Engineer: The target is a muconolactone isomerase domain-containing protein: MASGASRRPYGSLPTSRPGVTGPERGVAGVLFSVRLVSRQPADLDAEAWQGVVAQQLAATKALRDEGKIKAIYRETGSGVLAIFDVTDAAEMDQILAGLPMGRYFSSVSANAIWDMGPALENA

The starting antibody Fv, with its heavy (HC) and light (LC) chains each numbered sequentially, is: VH: QVHLQQSGAELLRPGTSVKMSCKASGYTSTVGATGWTKQRPGHGLEWIGDIFLGAGYTNYNEKFKGKATLTADKSSSTAYMQFSSLTSEDSAIYYCARDGFIGAAAQPMAYWGQGTSVTVSS VL: DIILTQDELSNPVTSGESVSISCRSSKSLVASNKYIYLNWFLQRPGQSPQLLIYLNSRRFSGVSDRFSGSGSGTDFTLEISRVKAEDVGVYYCQQDVQIPPTFGGGTKLEIK

The predicted pose of the binder on its target:
């Protein structure tokens, strides 16, 4: 099992403050913008699809409860947009590969992002 | 330390029903389904269906629709499978299995029960 | 349903050697998300199946690094290096790219 053992912070680089290296948990995470689009596949009837959707919702709730999903939205007329806070890209990949609906997504994107809020406050 | 304990062996007559159980223990954070698999000598492994204990939703292999009924008791972490109208072709070992997880990422059918032997004799 | 075909090993394997177990699928197991939904299980004599490899190449927790999975599309291989007595049993590939998940017929590993 490839674990995200890399500890090199990427968005936590010293931007100009020596004290910014506080607790790794609060600074070391990586944010991802994730977009997921799915459709009921032709070879699953509605009952089978309901089961997949229910499992996906439960997994999504678990991710949010663990702090891995910071925000999640339905994009009207499209799919789901979620903001993930994970240890590294390897963990993001592991989550995406293991989602109950994963095999049925017609589109998956995950982009590393960073919170500009602190930079704005220090400007 | 996830452990799945299945109910004991069954000897049954054709035309009757059987209900077997699969109780999970040692499970700390799970959202996966409990699946059921049939194994007969010479016929390999066949997936019967699964049940998501959280909401009770089921998925069935079309081959077993109307034959198998999956239910669950969330409070005891127990899944049940009932077979109806038994025939000799239902003689098999039946396994339950559940997903494992790294965080919320599923590892499919990671934990298996010990199997329930069902024998249908005329 | 997706049919998975596994060949028999022609002879028992010598302890300490490597062995490759093949699995061929009637359809691509690459899902629309680009992941490959092919798993491997070992069933030792008298025991329940146990997960070895999932998503083609990922080892389950506690599985020895002597086991590795590879392949793409419809052709898959489980490699077992330095085969030991504890590796004896039947190896099944399984797809879960679509419902119903299906298993291959199994490949029996014996050590001479």
């Amino acid at each position: 099992m490839a674990s995200g053992a890399s500890r090199r912070p990427y968005g936590s680089l010293p931007t100009s403050r020596p004290g910014v290296t506080g607790p790794e948990r609060g600074v070391a995470g990586v944010l991802f913008s994730v977009r997921l689009v799915s459709r009921q596949p032709a070879d699953l009837d509605a009952e089978a699809w309901q089961g997949v959707v229910a499992q996906q919702l439960a997994a999504t709730k678990a991710l949010r409860d663990e702090g891995k999903i910071k925000a999640i939205y339905r994009e009207t007329g499209s799919g789901v947009l979620a903001i993930f806070d994970v240890t590294d890209a390897a963990e993001m990949d592991q989550i995406l590969a293991g989602l109950p609906m994963g095999r049925y997504f017609s589109s998956v994107s995950a982009n590393a992002i960073w919170d500009m809020g602190p930079a704005l406050e220090n400007a | 330390q996830v452990h799945l304990q299945q109910s004991g062996a069954e000897l049954l007559r054709p035309g009757t029903s059987v209900k077997m159980s699969c109780k999970a223990s040692g499970y700390t954070s799970t959202v996966g389904a409990t699946g059921w698999t049939k194994q007969r000598p010479g016929h390999g492994l066949e997936w019967i269906g699964d049940i998501f204990l959280g909401a009770g939703y089921t998925n069935y292999n079309e081959k077993f629709k109307g034959k198998a009924t999956l239910t669950a008791d969330k409070s005891s972490s127990t899944a049940y499978m009932q077979f109806s109208s038994l025939t000799s072709e239902d003689s098999a070992i039946y396994y339950c299995a559940r997903d494992g997880f790294i965080g919320a990422a599923a590892q499919p059918m990671a934990y298996w029960g010990q199997g329930t032997s069902v024998t249908v004799s005329s | 349903d997706i049919i998975l075909t596994q060949d028999e090993l022609s002879n028992p394997v010598t302890s300490g050697e490597s062995v490759s177990i093949s699995c061929r699928s009637s359809k691509s197991l690459v899902a629309s998300n680009k992941y490959i939904y092919l798993n491997w299980f070992l069933q030792r004599p008298g025991q329940s199946p146990q997960l070895l490899i999932y998503l083609n190449s990922r080892r389950f927790s506690g599985v020895s690094d002597r086991f590795s999975g590879s392949g793409s599309g419809t052709d898959f291989t489980l490699e077992i290096s330095r085969v030991k007595a504890e590796d004896v049993g039947v190896y099944y590939c399984q797809q879960d790219v679509q419902i119903p998940p299906t298993f291959g017929g199994g490949t029996k590993l014996e050590i001479k």

Analyst: Every structure here is predicted, and every binding outcome is computed from those structures rather than measured.

Engineer: Evaluate the effect of HC Asp50→Arg/LC Leu55→Phe on predicted affinity for the target.

Analyst: There is no discernible effect on predicted affinity, so the starting design remains the incumbent. In CDR-H2, Asp50 has no stable target contact, and arginine only grazes target Val52. In CDR-L2, Leu55 rests against target Ala97, and the larger phenylalanine also covers Gly98. Among the changes elsewhere, HC Asn59 gains a hydrogen bond to the backbone of target Ala48, while LC Arg58 loses its salt bridge with target Asp93. Gains and losses may roughly cancel.

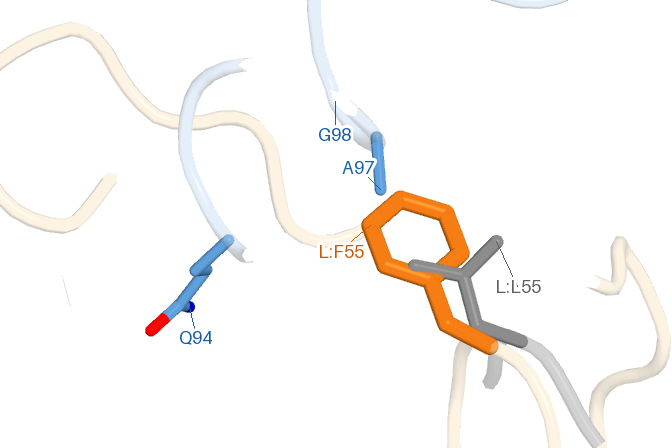
LC Leu55→Phe is shown with the old side chain in gray, the new one in orange, and target Gln94, Ala97 and Gly98 in blue. Dashes in these pictures mark polar contacts in a single prediction; the text counts only contacts that most of the models share.

Engineer: Tell me what HC Phe52→Leu/LC Ser32→Tyr does to computed affinity.

Analyst: It lowers computed affinity, and the incumbent stays. Phe52 in CDR-H2 lies against Ala54, Gln55 and Ala58 on a target helix, and the smaller leucine no longer reaches Ala58. Ser32 in CDR-L1 hydrogen-bonds to the backbone of target Arg103 and Phe105, whereas tyrosine leans on target Phe105 and Ser106. Reduced helix coverage or added bulk in CDR-L1 could be responsible, but this variant cannot separate them.

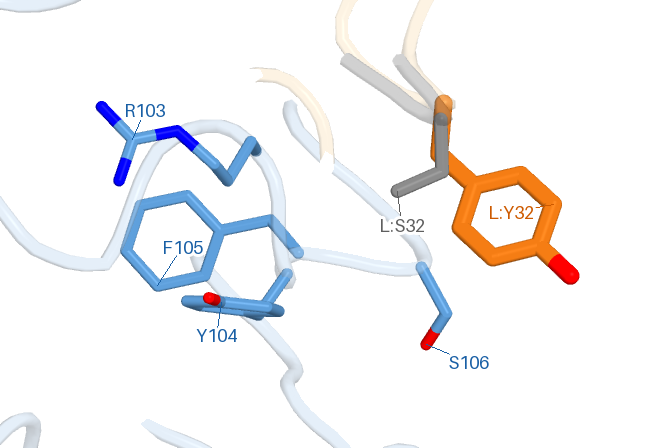
LC Ser32→Tyr is shown beside target Arg103, Tyr104, Phe105 and Ser106.

Engineer: Is it true that HC Ile102→Arg/LC Ser32→Asn would leave predicted binding unaffected?

Analyst: No, binding is predicted to drop, and neither replacement is kept. Position 102 in CDR-H3 only brushes target Gln94 with either side chain. LC Asn32 stays near target Arg103 and Phe105 without serine's hydrogen bonds, and LC Tyr37 loses its bond to the backbone of target Ala97. The longer amide may fit poorly, though the new HC charge could also contribute.

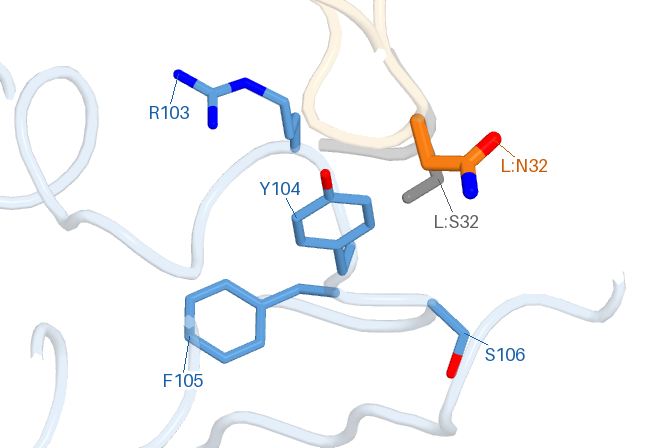
LC Ser32→Asn appears with target Arg103, Tyr104, Phe105 and Ser106.

Engineer: How would HC Ala106→Leu change the binder's modelled engagement with the target?

Analyst: It weakens modelled engagement, so the starting design stands. This CDR-H3 alanine skims target Gly98, and with leucine the two backbones form a hydrogen bond. HC Asp99 also gains a bond to target Gln55, while HC Phe52 trades target Ala54 for Gly51. These mostly favorable-looking contacts don't explain the decline.

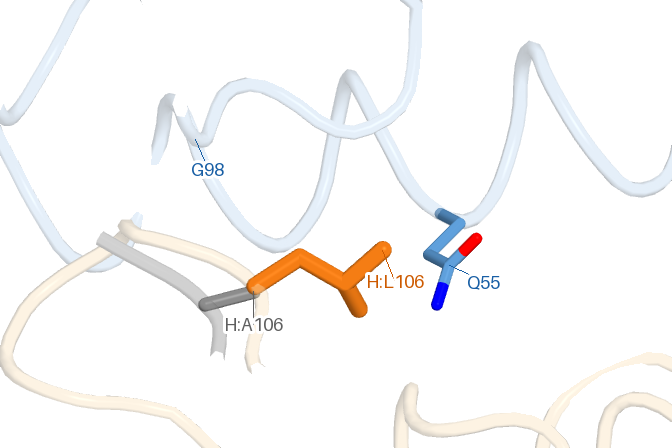
HC Ala106→Leu is drawn with target Gln55 and Gly98.

Engineer: Could HC Ala105→Met give the binder a tighter predicted hold?

Analyst: No, a far looser hold is predicted, and the incumbent is unchanged. Ala105 in CDR-H3 sits against Gln94 on a target helix. With methionine, the binder cannot be placed reliably, so its contacts are unknown. One possibility is that this spot has too little room for a long side chain.

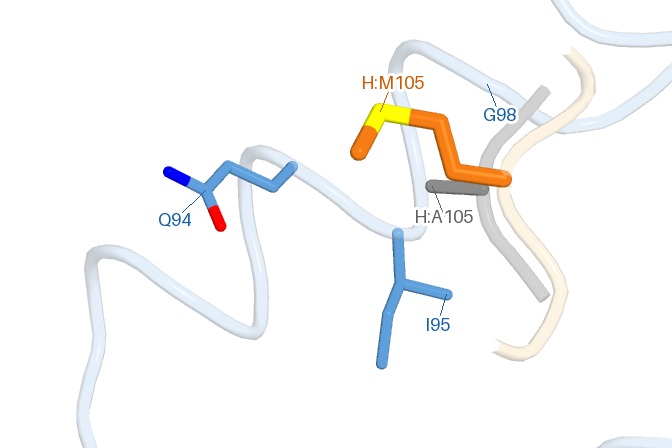
HC Ala105→Met is shown near target Gln94, Ile95 and Gly98.

Engineer: Evaluate the effect of LC Ser32→Gly on predicted affinity.

Analyst: Predicted affinity increases, and this variant becomes the incumbent. Glycine gives up serine's hydrogen bonds to the backbone of target Arg103 and Phe105, leaving only glancing contact. HC Ala105 also eases away from target Gln94, and LC Tyr37 loses its bond to target Ala97, so the contacts don't account for the gain. Since the tyrosine and asparagine variants both fare worse, this CDR-L1 position may prefer small size or backbone freedom, although each of those carries a second replacement.

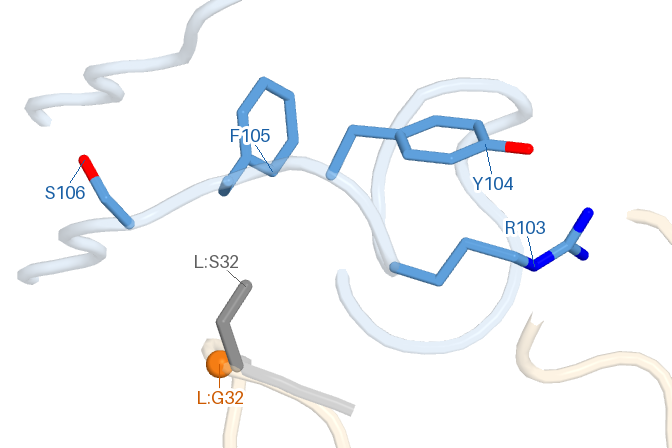
LC Ser32→Gly is drawn alongside target Arg103, Tyr104, Phe105 and Ser106.

Engineer: Tell me what HC Tyr57→His does to expected affinity.

Analyst: It lowers expected affinity, so tyrosine stays. Tyr57 in CDR-H2 spreads over Gln50, Gly51 and Ala54 on a target helix. Histidine loses Gln50, the binder shifts on the target, and HC Thr58 loses a hydrogen bond to target Glu47. Glycine and alanine leave a shallow patch on a helix, which a broad tyrosine ring probably covers better than a smaller, more polar imidazole.

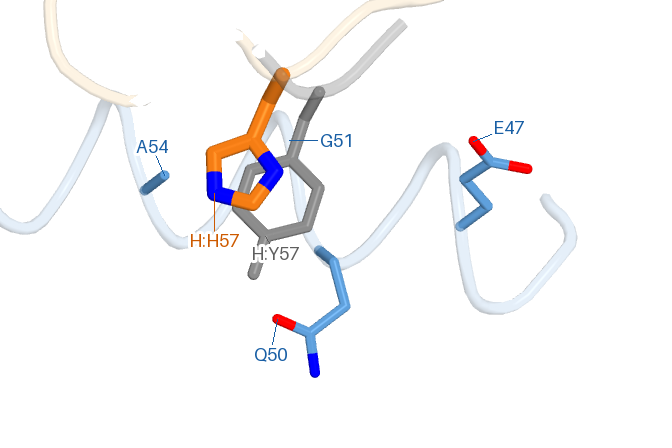
HC Tyr57→His is shown with target Glu47, Gln50, Gly51 and Ala54.

Engineer: Is it true that HC Ala105→Ser would leave computed binding unaffected?

Analyst: No, computed binding rises, and HC Ser105 joins LC Gly32 in the incumbent. The alanine has only faint contact with target Gln94 and Gly98 at this stage. Serine settles against Gln94 and hydrogen-bonds to its backbone. A hydroxyl adds a bonding group with little extra volume, which plausibly suits a site where methionine fares so poorly.

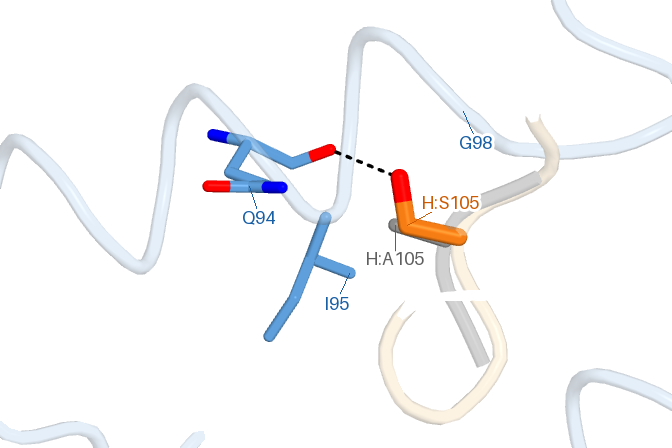
HC Ala105→Ser appears beside target Gln94, Ile95 and Gly98.

Engineer: On this incumbent, how would HC Tyr57→His change modelled engagement?

Analyst: It again weakens modelled engagement and is not kept. Tyrosine now spans target Glu47, Gln50, Gly51 and Ala54, while histidine reaches only Gln50 and Gly51. Neighboring HC Thr58 also loses its hydrogen bonds to Glu47. The same outcome in a different background supports the idea that this stretch of helix needs the larger ring.

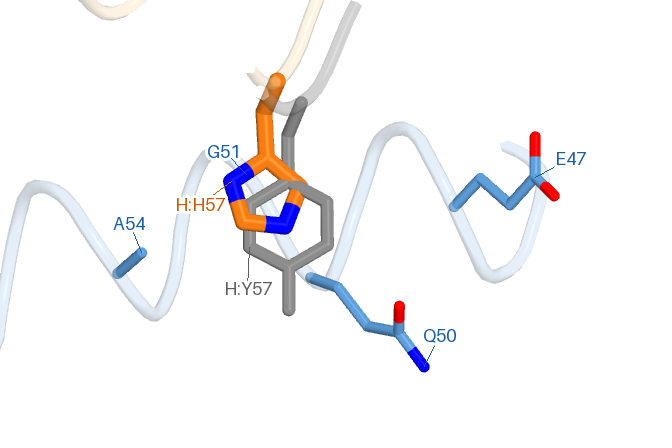
HC Tyr57→His is drawn against target Glu47, Gln50, Gly51 and Ala54.

Engineer: Could LC Asn33→Glu tighten the predicted hold on the target?

Analyst: No, the predicted hold is far looser, so asparagine remains. Asn33 in CDR-L1 nestles against target Gly102 and hydrogen-bonds to its backbone. The glutamate variant yields no trustworthy arrangement of the complex, so any explanation is tentative. Glutamate is longer and charged, and its side chain cannot donate a hydrogen bond to a backbone carbonyl as an amide can.

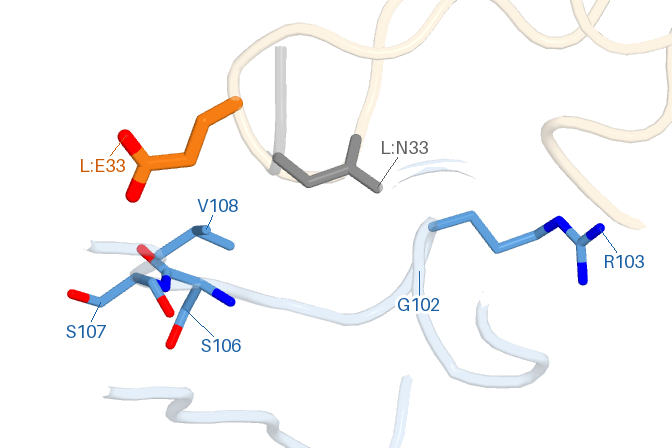
LC Asn33→Glu is shown with target Gly102, Arg103, Ser106, Ser107 and Val108.

Engineer: Evaluate the effect of HC Thr30→Pro on computed affinity.

Analyst: Computed affinity shows no discernible change, and the incumbent keeps threonine. Neither residue makes a lasting target contact from this CDR-H1 position. Proline restricts the backbone, but the loop apparently tolerates that without benefiting from it.

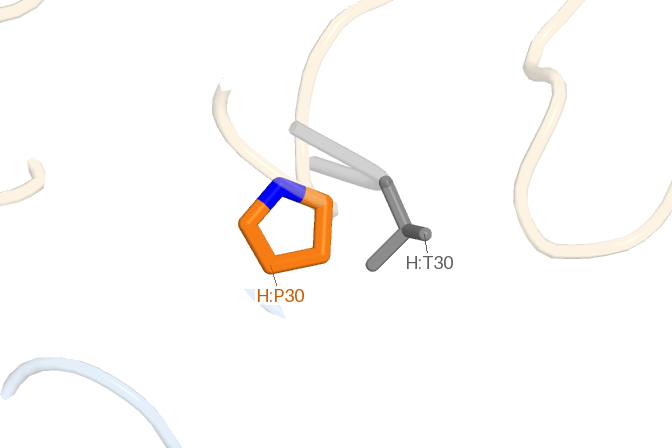
HC Thr30→Pro is shown with no target residue close enough to be drawn.

Engineer: Tell me what HC Thr58→Ala does to predicted affinity.

Analyst: It leaves predicted affinity about the same and is not carried forward. Thr58 in CDR-H2 hydrogen-bonds to target Glu47 through both backbone and side chain. Alanine merely grazes target Glu47 and Ala48, and HC Ala104 loses contact with target Ala59. The Glu47 bonds seem to add little, perhaps because water can satisfy the same groups. That suggests their loss is not the main problem with histidine at HC 57.

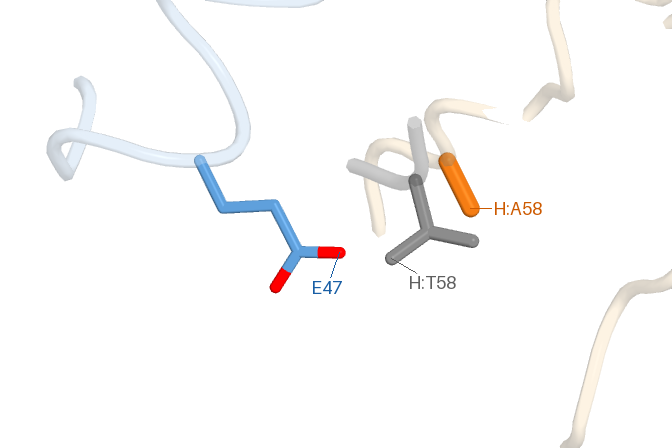
HC Thr58→Ala appears next to target Glu47.

Engineer: Is it true that LC Tyr35→His would leave expected binding unaffected?

Analyst: No, binding is expected to drop sharply, and the incumbent stands. Tyr35 in CDR-L1 hydrogen-bonds to the side chain and backbone of target Asp93 and lies across Asp93, Leu96 and Ala97 on that helix. Histidine retains only the side-chain bond and the Ala97 contact. Among other rearrangements, LC Tyr37 switches its hydrogen bond from the backbone of target Arg103 to that of Ala97, and HC Thr58 releases target Glu47. Histidine probably lacks the reach and nonpolar surface to stand in for tyrosine.

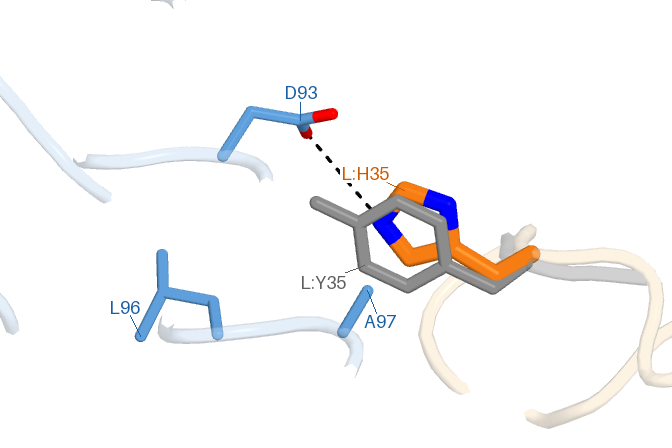
LC Tyr35→His is drawn with target Asp93, Leu96 and Ala97.

Engineer: How would HC Ala104→Gly/HC Ala106→Leu change modelled engagement?

Analyst: It strengthens modelled engagement, and both CDR-H3 replacements enter the incumbent. HC Ala104 rests on target Ala59 and Leu63, while glycine only skims target Leu63 and Ile95. HC Ala106 by now has a backbone-to-backbone hydrogen bond with target Gly98, and leucine keeps it while also pressing against that glycine. HC Phe101 gains contact with target Ala59.

HC Leu106 alone is unfavorable in the starting design, so a flexible HC Gly104 may help the loop accommodate it. However, HC Ser105 and LC Gly32 are also present now, and neither new replacement can take the credit by itself.

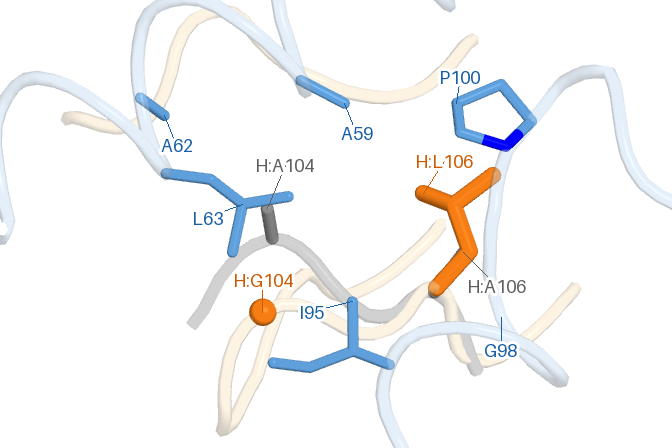
HC Ala104→Gly/HC Ala106→Leu is shown among target Ala59, Ala62, Leu63, Ile95, Gly98 and Pro100.

Engineer: Could HC Tyr57→Glu/LC Tyr37→Gly give the binder a tighter computed hold?

Analyst: No, the computed hold is far looser, and both tyrosines stay. Of the target patch running from Glu47 to Ala54, HC Glu57 contacts only Gly51, and its charge may be unwelcome near target Glu47. Tyr37 in CDR-L1 lies against target Arg103 and bonds to its backbone, whereas glycine makes no lasting contact. HC Thr58 loses its bonds to target Glu47, and HC Lys65 its salt bridge with target Asp45. New contacts from LC Gly32 and Asn33 to target Arg103, Phe105 and Val108 apparently cannot compensate. Either missing ring, or both, could drive the decline.

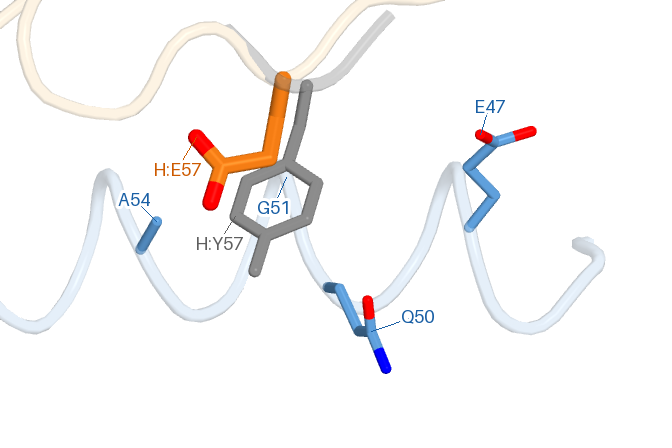
HC Tyr57→Glu appears with target Glu47, Gln50, Gly51 and Ala54.

Engineer: Which design comes out best overall?

Analyst: The incumbent carrying HC Ala104→Gly/HC Ala105→Ser/HC Ala106→Leu/LC Ser32→Gly does. It is predicted to bind far better than the starting design, and its interface is modelled with confidence.

Its sequence is: VH: QVHLQQSGAELLRPGTSVKMSCKASGYTSTVGATGWTKQRPGHGLEWIGDIFLGAGYTNYNEKFKGKATLTADKSSSTAYMQFSSLTSEDSAIYYCARDGFIGGSLQPMAYWGQGTSVTVSS VL: DIILTQDELSNPVTSGESVSISCRSSKSLVAGNKYIYLNWFLQRPGQSPQLLIYLNSRRFSGVSDRFSGSGSGTDFTLEISRVKAEDVGVYYCQQDVQIPPTFGGGTKLEIK

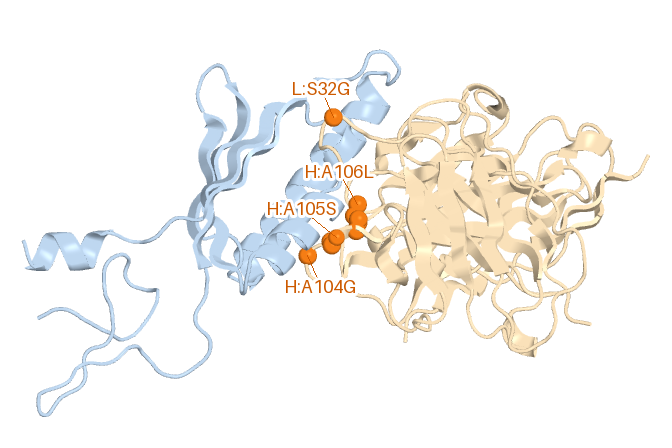
The whole final complex shows the target in pale blue and the binder in pale orange, with side chains that differ from the start as orange spheres.

Engineer: What does this target want from a binder?

Analyst: The predictions favor broad aromatic rings over the small residues of its helices. The clearest cases are HC Tyr57 over target Gly51 and Ala54, and LC Tyr35 over target Leu96 and Ala97 with a hydrogen bond to Asp93. They also favor a neutral amide at LC 33, bonding to the backbone of target Gly102.

In the loops, they favor glycine at LC 32 and a small hydroxyl side chain at HC 105, facing target Gln94. Leucine at HC 106, against target Gly98, is favored only in the design that also has HC Gly104 and Ser105.

Other modelled contacts are not tested in isolation. HC Val31, Phe52 and Phe101 cover the target helix from Ala54 to Ala62, and LC Tyr37 meets target Arg103. Salt bridges join LC Asp96 to target Arg103, LC Arg58 to target Asp93, and framework HC Lys65 to target Asp45.

The predictions are indifferent to proline at HC 30 and alanine at HC 58. They argue against shrinking the interface tyrosines, placing methionine at HC 105 or glutamate at LC 33, and, less certainly, enlarging LC 32.